Interviewer: How does a binder cover a patch of greasy helical side chains while also satisfying the serine, aspartate and lysines around it? That is the problem at this site on an anti-sigma factor antagonist from Petrotogaceae.

The target sequence is: MDFTVDFSEKDSYYLIKVEGEIDAYHSATFKQKVKEKFAEPKFTKFVIDMSAVSYIDSAGLGAVVSLLKEARNLNKELVLAGLQSQVRKIFEMTKLDKIVKIVDTVEEA

The starting nanobody is: QLQLVESGGGLVQAGGSMRLSCAASRNIENLIMGWHRQAPGKQRELVASIILRLTSYADSVKGRFTISRDNTKNTVYLQMNSLKVEDTAVYYCAAEDLQEFPYYWGQGTQVTVSS

The predicted pose of the binder on its target:
């Protein structure tokens, strides 16, 4: 399964499209690639499109938490979009859904 | 604040087993708990993590290492079986509070696997 992180610039925010599994193998790459974009100066809002993310484990959740902390420290806004139902349930089980902004689609971000 | 104290490290022969413990100063039930390791000249890497019933393992340790926890003792364990020389490293316990976002590290415990 291919794991990809793709970046694009929208009118008022940066879009980060993630595809594949965010697990122990991919979480460092995911974290590093998103952190690199936090240095971009044009916008403070970052939307992570997770609609193609099929699986996340505790390492993946750790990567998301690390990114939230980094965004907070840099006064950046991080929004997660398009969580598949099985992934959404993991966020709800861990109550991470109460501390990160989650929207159904990128357009709602 | 959260304090983490690792124990259980030492010298072990290749093929052997060892259990590391990490005692936390407060309840760990809703924290992401993990073990990381740093071999000489290498970057610190995630070995295993756990939150609630959800776990994760580095590919290099899958099937050999097991993370577990005892919430009544505020303790996380790393059972390491079938140890290899390349598992030699300082092992660090880490904790991440989801709501307050602090990241905590223990002081580390040395694991040395001899051939």
């Amino acid at each position: 399964m291919d794991f990809t992180v793709d970046f694009s610039e929208k009118d008022s925010y940066y879009l980060i499209k993630v595809e594949g599994e965010i697990d122990a193998y991919h979480s460092a790459t995911f974290k590093q690639k998103v952190k690199e974009k936090f240095a971009e100066p044009k916008f403070t809002k970052f939307v992570i499109d997770m609609s193609a993310v099929s699986y996340i484990d505790s390492a993946g959740l750790g990567a998301v938490v690390s990114l939230l902390k980094e965004a907070r420290n840099l006064n950046k806004e991080l929004v997660l979009a398009g969580l598949q139902s099985q992934v959404r349930k993991i966020f709800e089980m861990t109550k991470l859904d109460k501390i990160v902004k989650i929207v159904d689609t990128v357009e709602e971000a | 604040q959260l304090q983490l104290v690792e124990s259980g490290g030492g010298l072990v022969q290749a093929g052997g087993s060892m259990r590391l413990s990490c005692a936390a100063s407060r309840n760990i039930e809703n924290l992401i708990m993990g073990w990381h390791r740093q071999a000489p000249g290498k970057q610190r890497e995630l070995v295993a993590s756990i939150i609630l019933r959800l776990t994760s393992y580095a590919d290099s340790v899958k099937g050999r290492f097991t993370i577990s926890r005892d919430n009544t003792k505020n303790t996380v364990y790393l059972q390491m079986n079938s140890l290899k020389v390349e598992d030699t490293a300082v092992y660090y316990c880490a904790a991440e509070d989801l709501q307050e976002f602090p990241y905590y590290w223990g002081q580390g415990t040395q694991v040395t696997v001899s051939s």

Designer: All structures here are predicted, and every verdict on binding is computed from them rather than measured. Numbering runs sequentially along each chain, without an antibody scheme.

Interviewer: Estimate whether I50Y improves, impairs or maintains binding.

Designer: It likely impairs it severely. The binder's Ile50, in CDR2, only grazes target Ser58, yet with tyrosine there is no reliable docked model. That slight contact doesn't explain so large a loss.

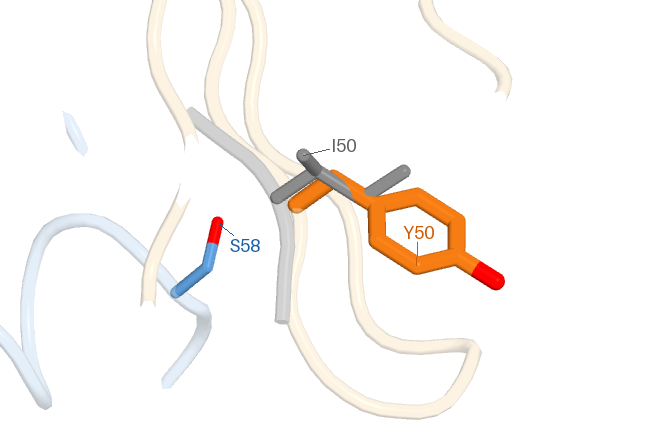
I50Y beside target Ser58, with the old side chain gray, the new one orange and the target blue. Each close-up shows one of several predicted models, with close polar atoms joined by dashes; the text counts only contacts that most of the models share.

Interviewer: Is binding diminished in the S56Y variant?

Designer: Yes, greatly, by prediction. Ser56 in CDR2 hydrogen-bonds to target Asp57 and, through its backbone, to Ser58, nestling against both and Ala59. Tyrosine leaves no convincing complex, probably because the ring has no room.

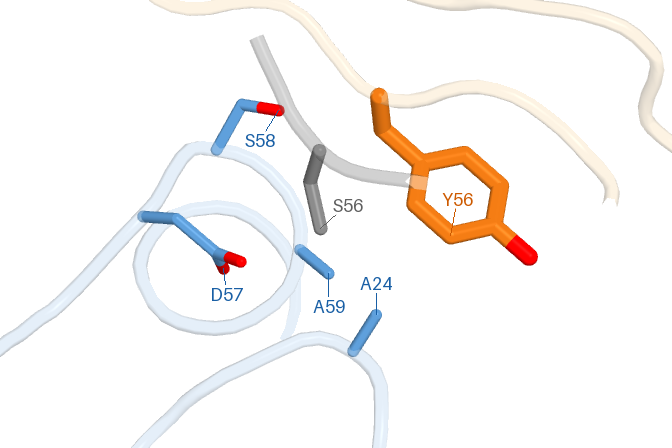
S56Y with target Ala24, Asp57, Ser58 and Ala59.

Interviewer: Does L52F with Y57W retain, exceed or fall short of the baseline's binding?

Designer: It is predicted to fall short. In CDR2, Leu52 rests on target Met93 and Thr94, while phenylalanine keeps only Met93. Either ring at binder position 57 just brushes target Ala24, and framework Leu46 loses target Ala59. Neither mutation can be blamed alone.

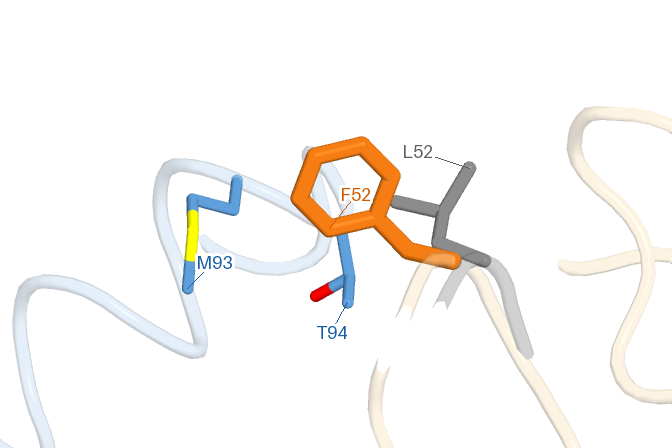
L52F with target Met93 and Thr94.

Interviewer: Describe the predicted binding consequence of L98V with Y103Q.

Designer: Negligible. In CDR3, Leu98 lies against target Val65, whereas valine meets target Leu96, perhaps an even hydrophobic trade. Binder position 103 skims target Lys69 either way. The starting design remains the baseline.

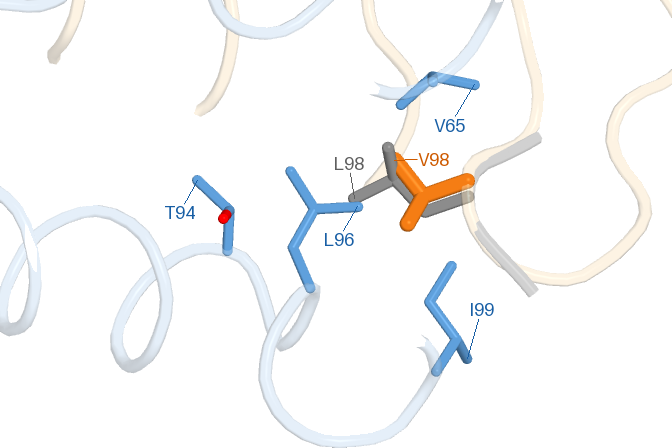
L98V with target Val65, Thr94, Leu96 and Ile99.

Interviewer: Is S49K expected to keep, gain or lose binding?

Designer: It is likely to lose a great deal. Ser49 in CDR2 hydrogen-bonds to target Ser58 and the backbone of Ala59. The lysine variant has no dependable placement, which suggests that a long, charged side chain cannot replace a closely fitted hydroxyl.

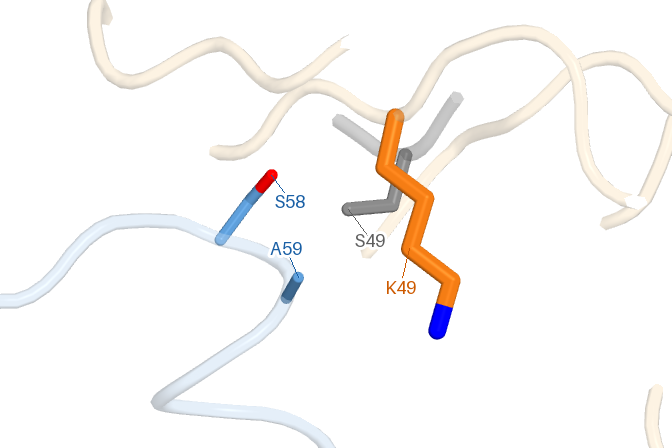
S49K with target Ser58 and Ala59.

Interviewer: Characterise the effect of I51N on binding.

Designer: Very unfavourable, in the prediction. Ile51 in CDR2 leans on target Thr94, and with asparagine the docking becomes uncertain. A polar amide may be a poor substitute for that nonpolar surface.

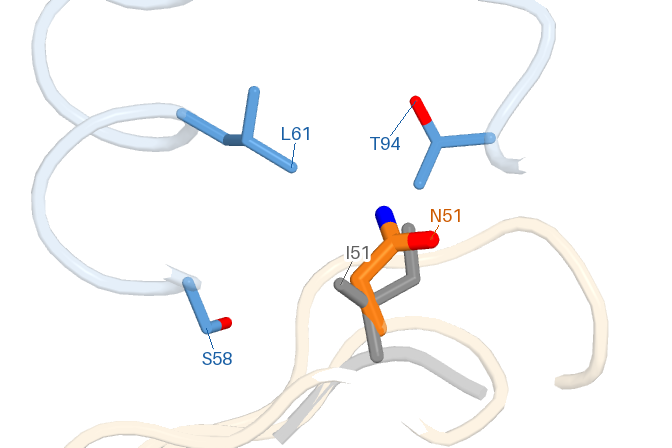
I51N with target Ser58, Leu61 and Thr94.

Interviewer: Would L98I improve, impair or maintain binding?

Designer: It likely improves it. Isoleucine keeps leucine's contact with target Val65 and adds target Ile99. Valine branches at the same carbon but gives no gain in its paired step, so shape and reach may both matter. L98I enters the baseline.

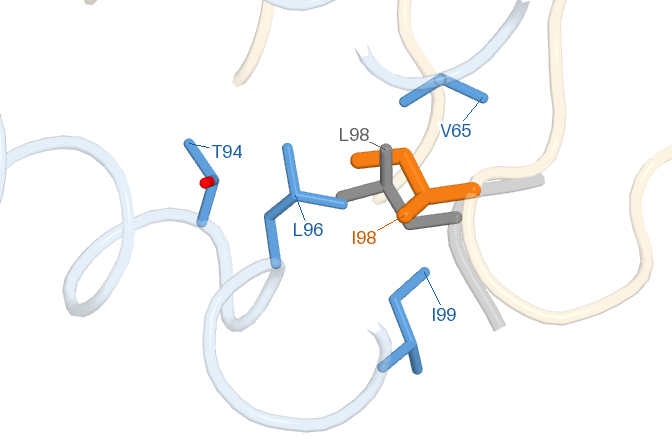
L98I with target Val65, Thr94, Leu96 and Ile99.

Interviewer: Does I32V with Y57H diminish binding?

Designer: Yes, predicted binding drops sharply. Ile32 in CDR1 lightly touches target Ser58, Leu61, Gly62 and Val65, and binder Tyr57 grazes target Ala24. The variant yields no trustworthy complex, and these faint contacts don't reveal why.

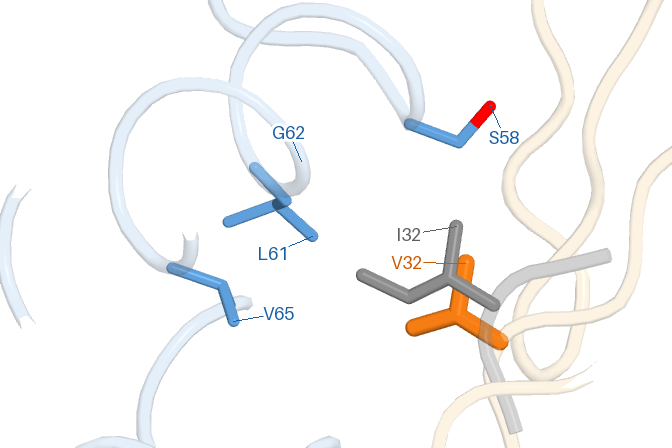
I32V with target Ser58, Leu61, Gly62 and Val65.

Interviewer: How does L54R compare with the baseline?

Designer: Its computed binding falls far short. Leu54 in CDR2 sits against target Asp57, Ser58, Leu61 and Ile90. Arginine gives no settled binding mode despite the nearby aspartate, plausibly because it brings charge onto the hydrophobic part of that patch.

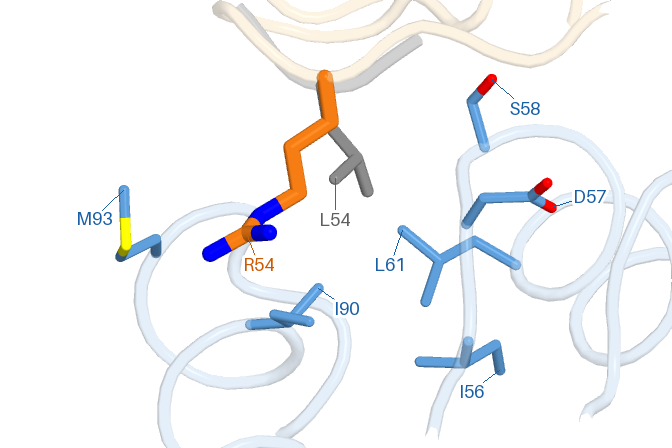
L54R with target Asp57, Ser58, Leu61 and Ile90.

Interviewer: Sum up the predicted consequence of T55A.

Designer: Steep decline. Threonine and alanine at this CDR2 position both make only glancing contact with target Asp57 and Ser58, so the contacts offer no explanation. Threonine might support the loop's shape.

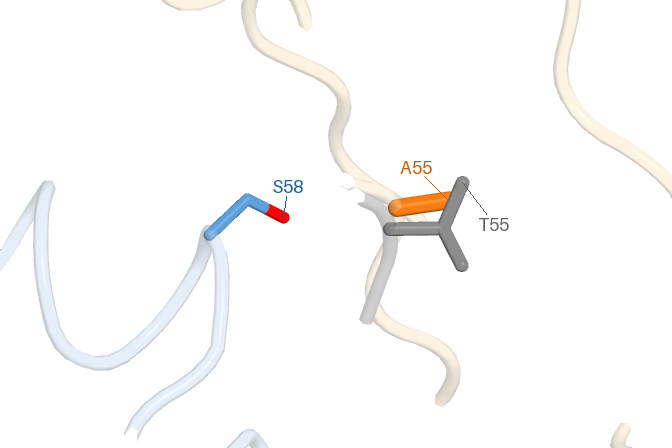
T55A beside target Ser58.

Interviewer: Should S49K with Q99T keep, gain or lose binding?

Designer: It is likely to lose heavily. Binder Ser49 normally hydrogen-bonds to target Ser58 and Ala59, while Gln99 in CDR3 hardly reaches target Ile99. No credible complex emerges. S49K is damaging alone on the starting design, so it could suffice here, and the effect of Q99T is unknown.

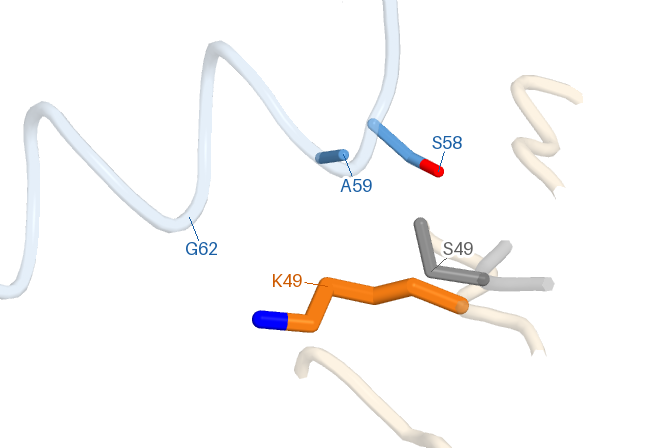
S49K with target Ser58, Ala59 and Gly62.

Interviewer: What is the effect of L54R with S56W?

Designer: Strongly unfavourable, as modelled. In the baseline, binder Leu54 and Ser56 both press on target Asp57 and Ser58, and the serine also hydrogen-bonds to the backbone of target Ala24. The variant cannot be placed reliably, consistent with the earlier results for charge at 54 and bulk at 56.

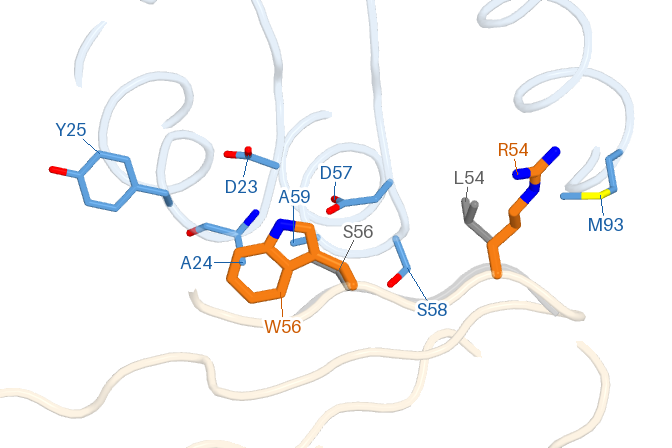
L54R and S56W laid onto the earlier design's pose, with target Ala24, Tyr25, Asp57, Ser58 and Met93.

Interviewer: Estimate what L54K does to binding.

Designer: It likely impairs it badly. Leucine's fit against target Leu61 and Ile90 gives way to an uncertain arrangement. Lysine and arginine fare alike, strengthening the inference that this position needs a nonpolar side chain.

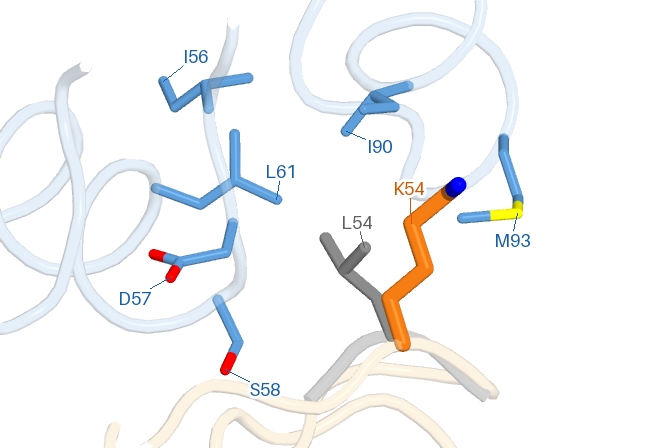
L54K laid onto the earlier design's pose, with target Asp57, Ser58, Leu61 and Ile90.

Interviewer: Is binding diminished by I51Y with S56H?

Designer: Yes, the expected loss is large. Binder Ile51 lies against target Ser58 and Thr94, and binder Ser56 bonds to target Ala24, Asp57 and Ser58. With rings at both positions, no clear docking survives. Crowding is plausible, though this step cannot separate the mutations.

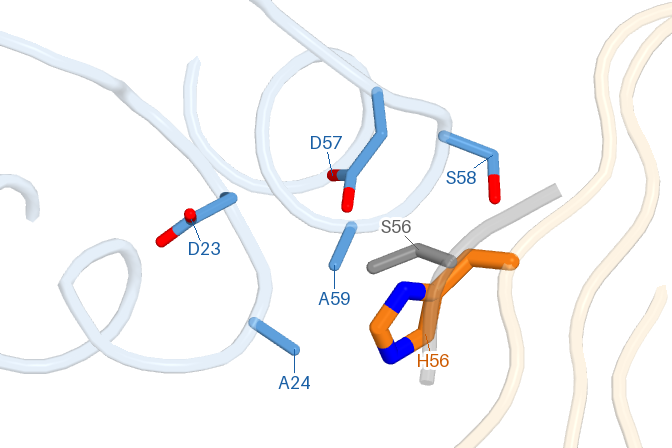
S56H with target Asp23, Ala24, Asp57, Ser58 and Ala59.

Interviewer: Does I32G retain, exceed or fall short of the baseline's binding?

Designer: It falls short in the prediction. Glycine gives up isoleucine's light contacts along the target helix. Binder Ile51 gains target Leu61, but binder Ile98 loses target Ile99, so removing the side chain may shift neighbouring packing.

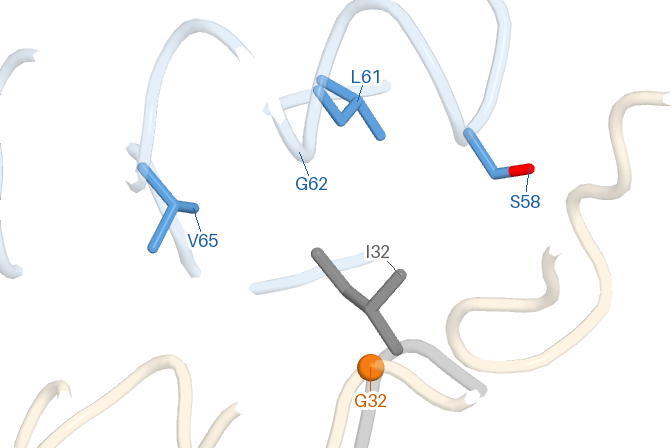
I32G with target Ser58, Leu61, Gly62 and Val65.

Interviewer: Briefly, what is the predicted consequence of S56T?

Designer: Sharp decline. Threonine keeps a hydroxyl, yet the serine's hydrogen bonds to target Ala24, Asp57 and Ser58 give way to an unreliable model. Even an added methyl group appears to be too much here.

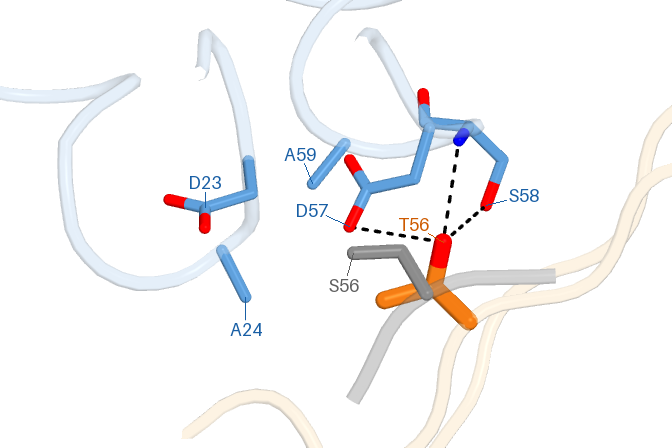
S56T with target Asp23, Ala24, Asp57, Ser58 and Ala59.

Interviewer: Is L52Y with P102E expected to keep, gain or lose binding?

Designer: It is likely to gain, and both mutations join the baseline. Binder Tyr52 holds target Met93 and Thr94, as leucine does. In CDR3, Pro102 only brushes target Lys69 by this stage, and glutamate has no lasting contact.

Elsewhere, binder Ile32 settles onto target Leu61. However, binder Ile51 loses target Ser58, binder Ile98 loses target Ile99, and binder Glu96 loses its salt bridge to target Lys69. These shifts don't readily explain the gain, and neither mutation can take sole credit.

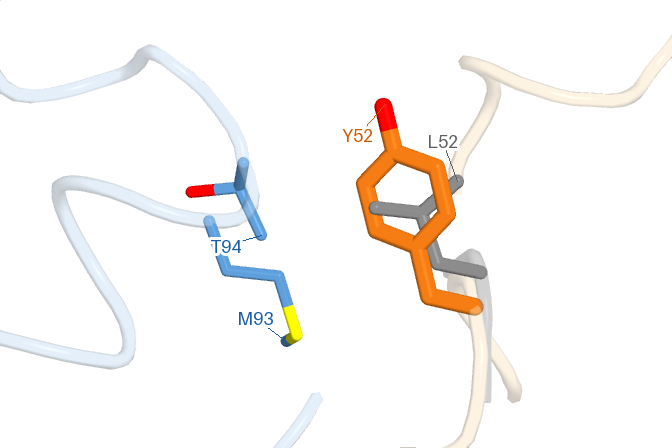
L52Y with target Met93 and Thr94.

Interviewer: Characterise the effect of I32L.

Designer: Favourable: predicted binding improves, and the mutation is kept. Leucine gives up isoleucine's packing against target Leu61 and merely skims target Ser58 and Gly62, while binder Gln99 gains a hydrogen bond to the backbone of target Lys95. The benefit may be indirect. Given the losses with glycine and, in a pair, valine, a larger aliphatic side chain here may help position the loops.

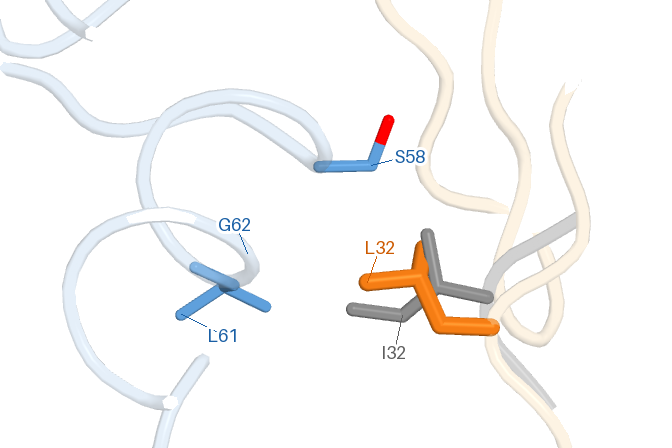
I32L with target Ser58, Leu61 and Gly62.

Interviewer: Which design ranks best overall?

Designer: The one carrying I32L, L52Y, L98I and P102E. Its predicted binding is far better than the start's, and its interface is modelled with confidence.

Its sequence is: QLQLVESGGGLVQAGGSMRLSCAASRNIENLLMGWHRQAPGKQRELVASIIYRLTSYADSVKGRFTISRDNTKNTVYLQMNSLKVEDTAVYYCAAEDIQEFEYYWGQGTQVTVSS

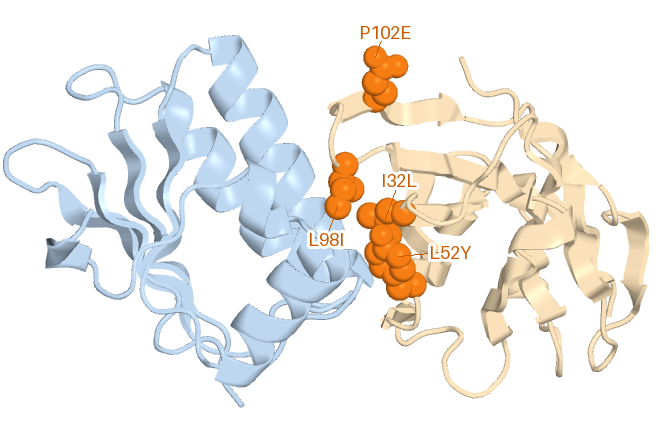
The whole final complex, with the target pale blue, the binder pale orange and side chains that differ from the start as orange spheres.

Interviewer: What does this target want from a binder?

Designer: The predictions favour small polar side chains against target Asp57, Ser58 and Ala59, supplied by binder Ser49 and Ser56. Around them they favour nonpolar packing: binder Leu54 on target Leu61 and Ile90, and binder Ile51 on target Thr94. Leucine or tyrosine at binder position 52 spans target Met93 and Thr94. Framework Leu46 and Asp59 meet target Ala59 and Tyr25 respectively.

In CDR3, isoleucine is preferred at 98, joining binder Glu96 on target Val65, while binder Gln99 bonds to the target backbone. Binder Phe101 covers target Val65, Leu68, Lys69, Arg72 and Ile99, though no step tests a replacement. In CDR1, leucine is the favoured residue at 32.

The predictions argue against enlarging either serine, putting positive charge at binder position 54 or asparagine at 51, and stripping the side chain from 32. They also favour keeping binder Ile50 and Thr55, which scarcely touch the target but whose tested replacements carry a large predicted cost.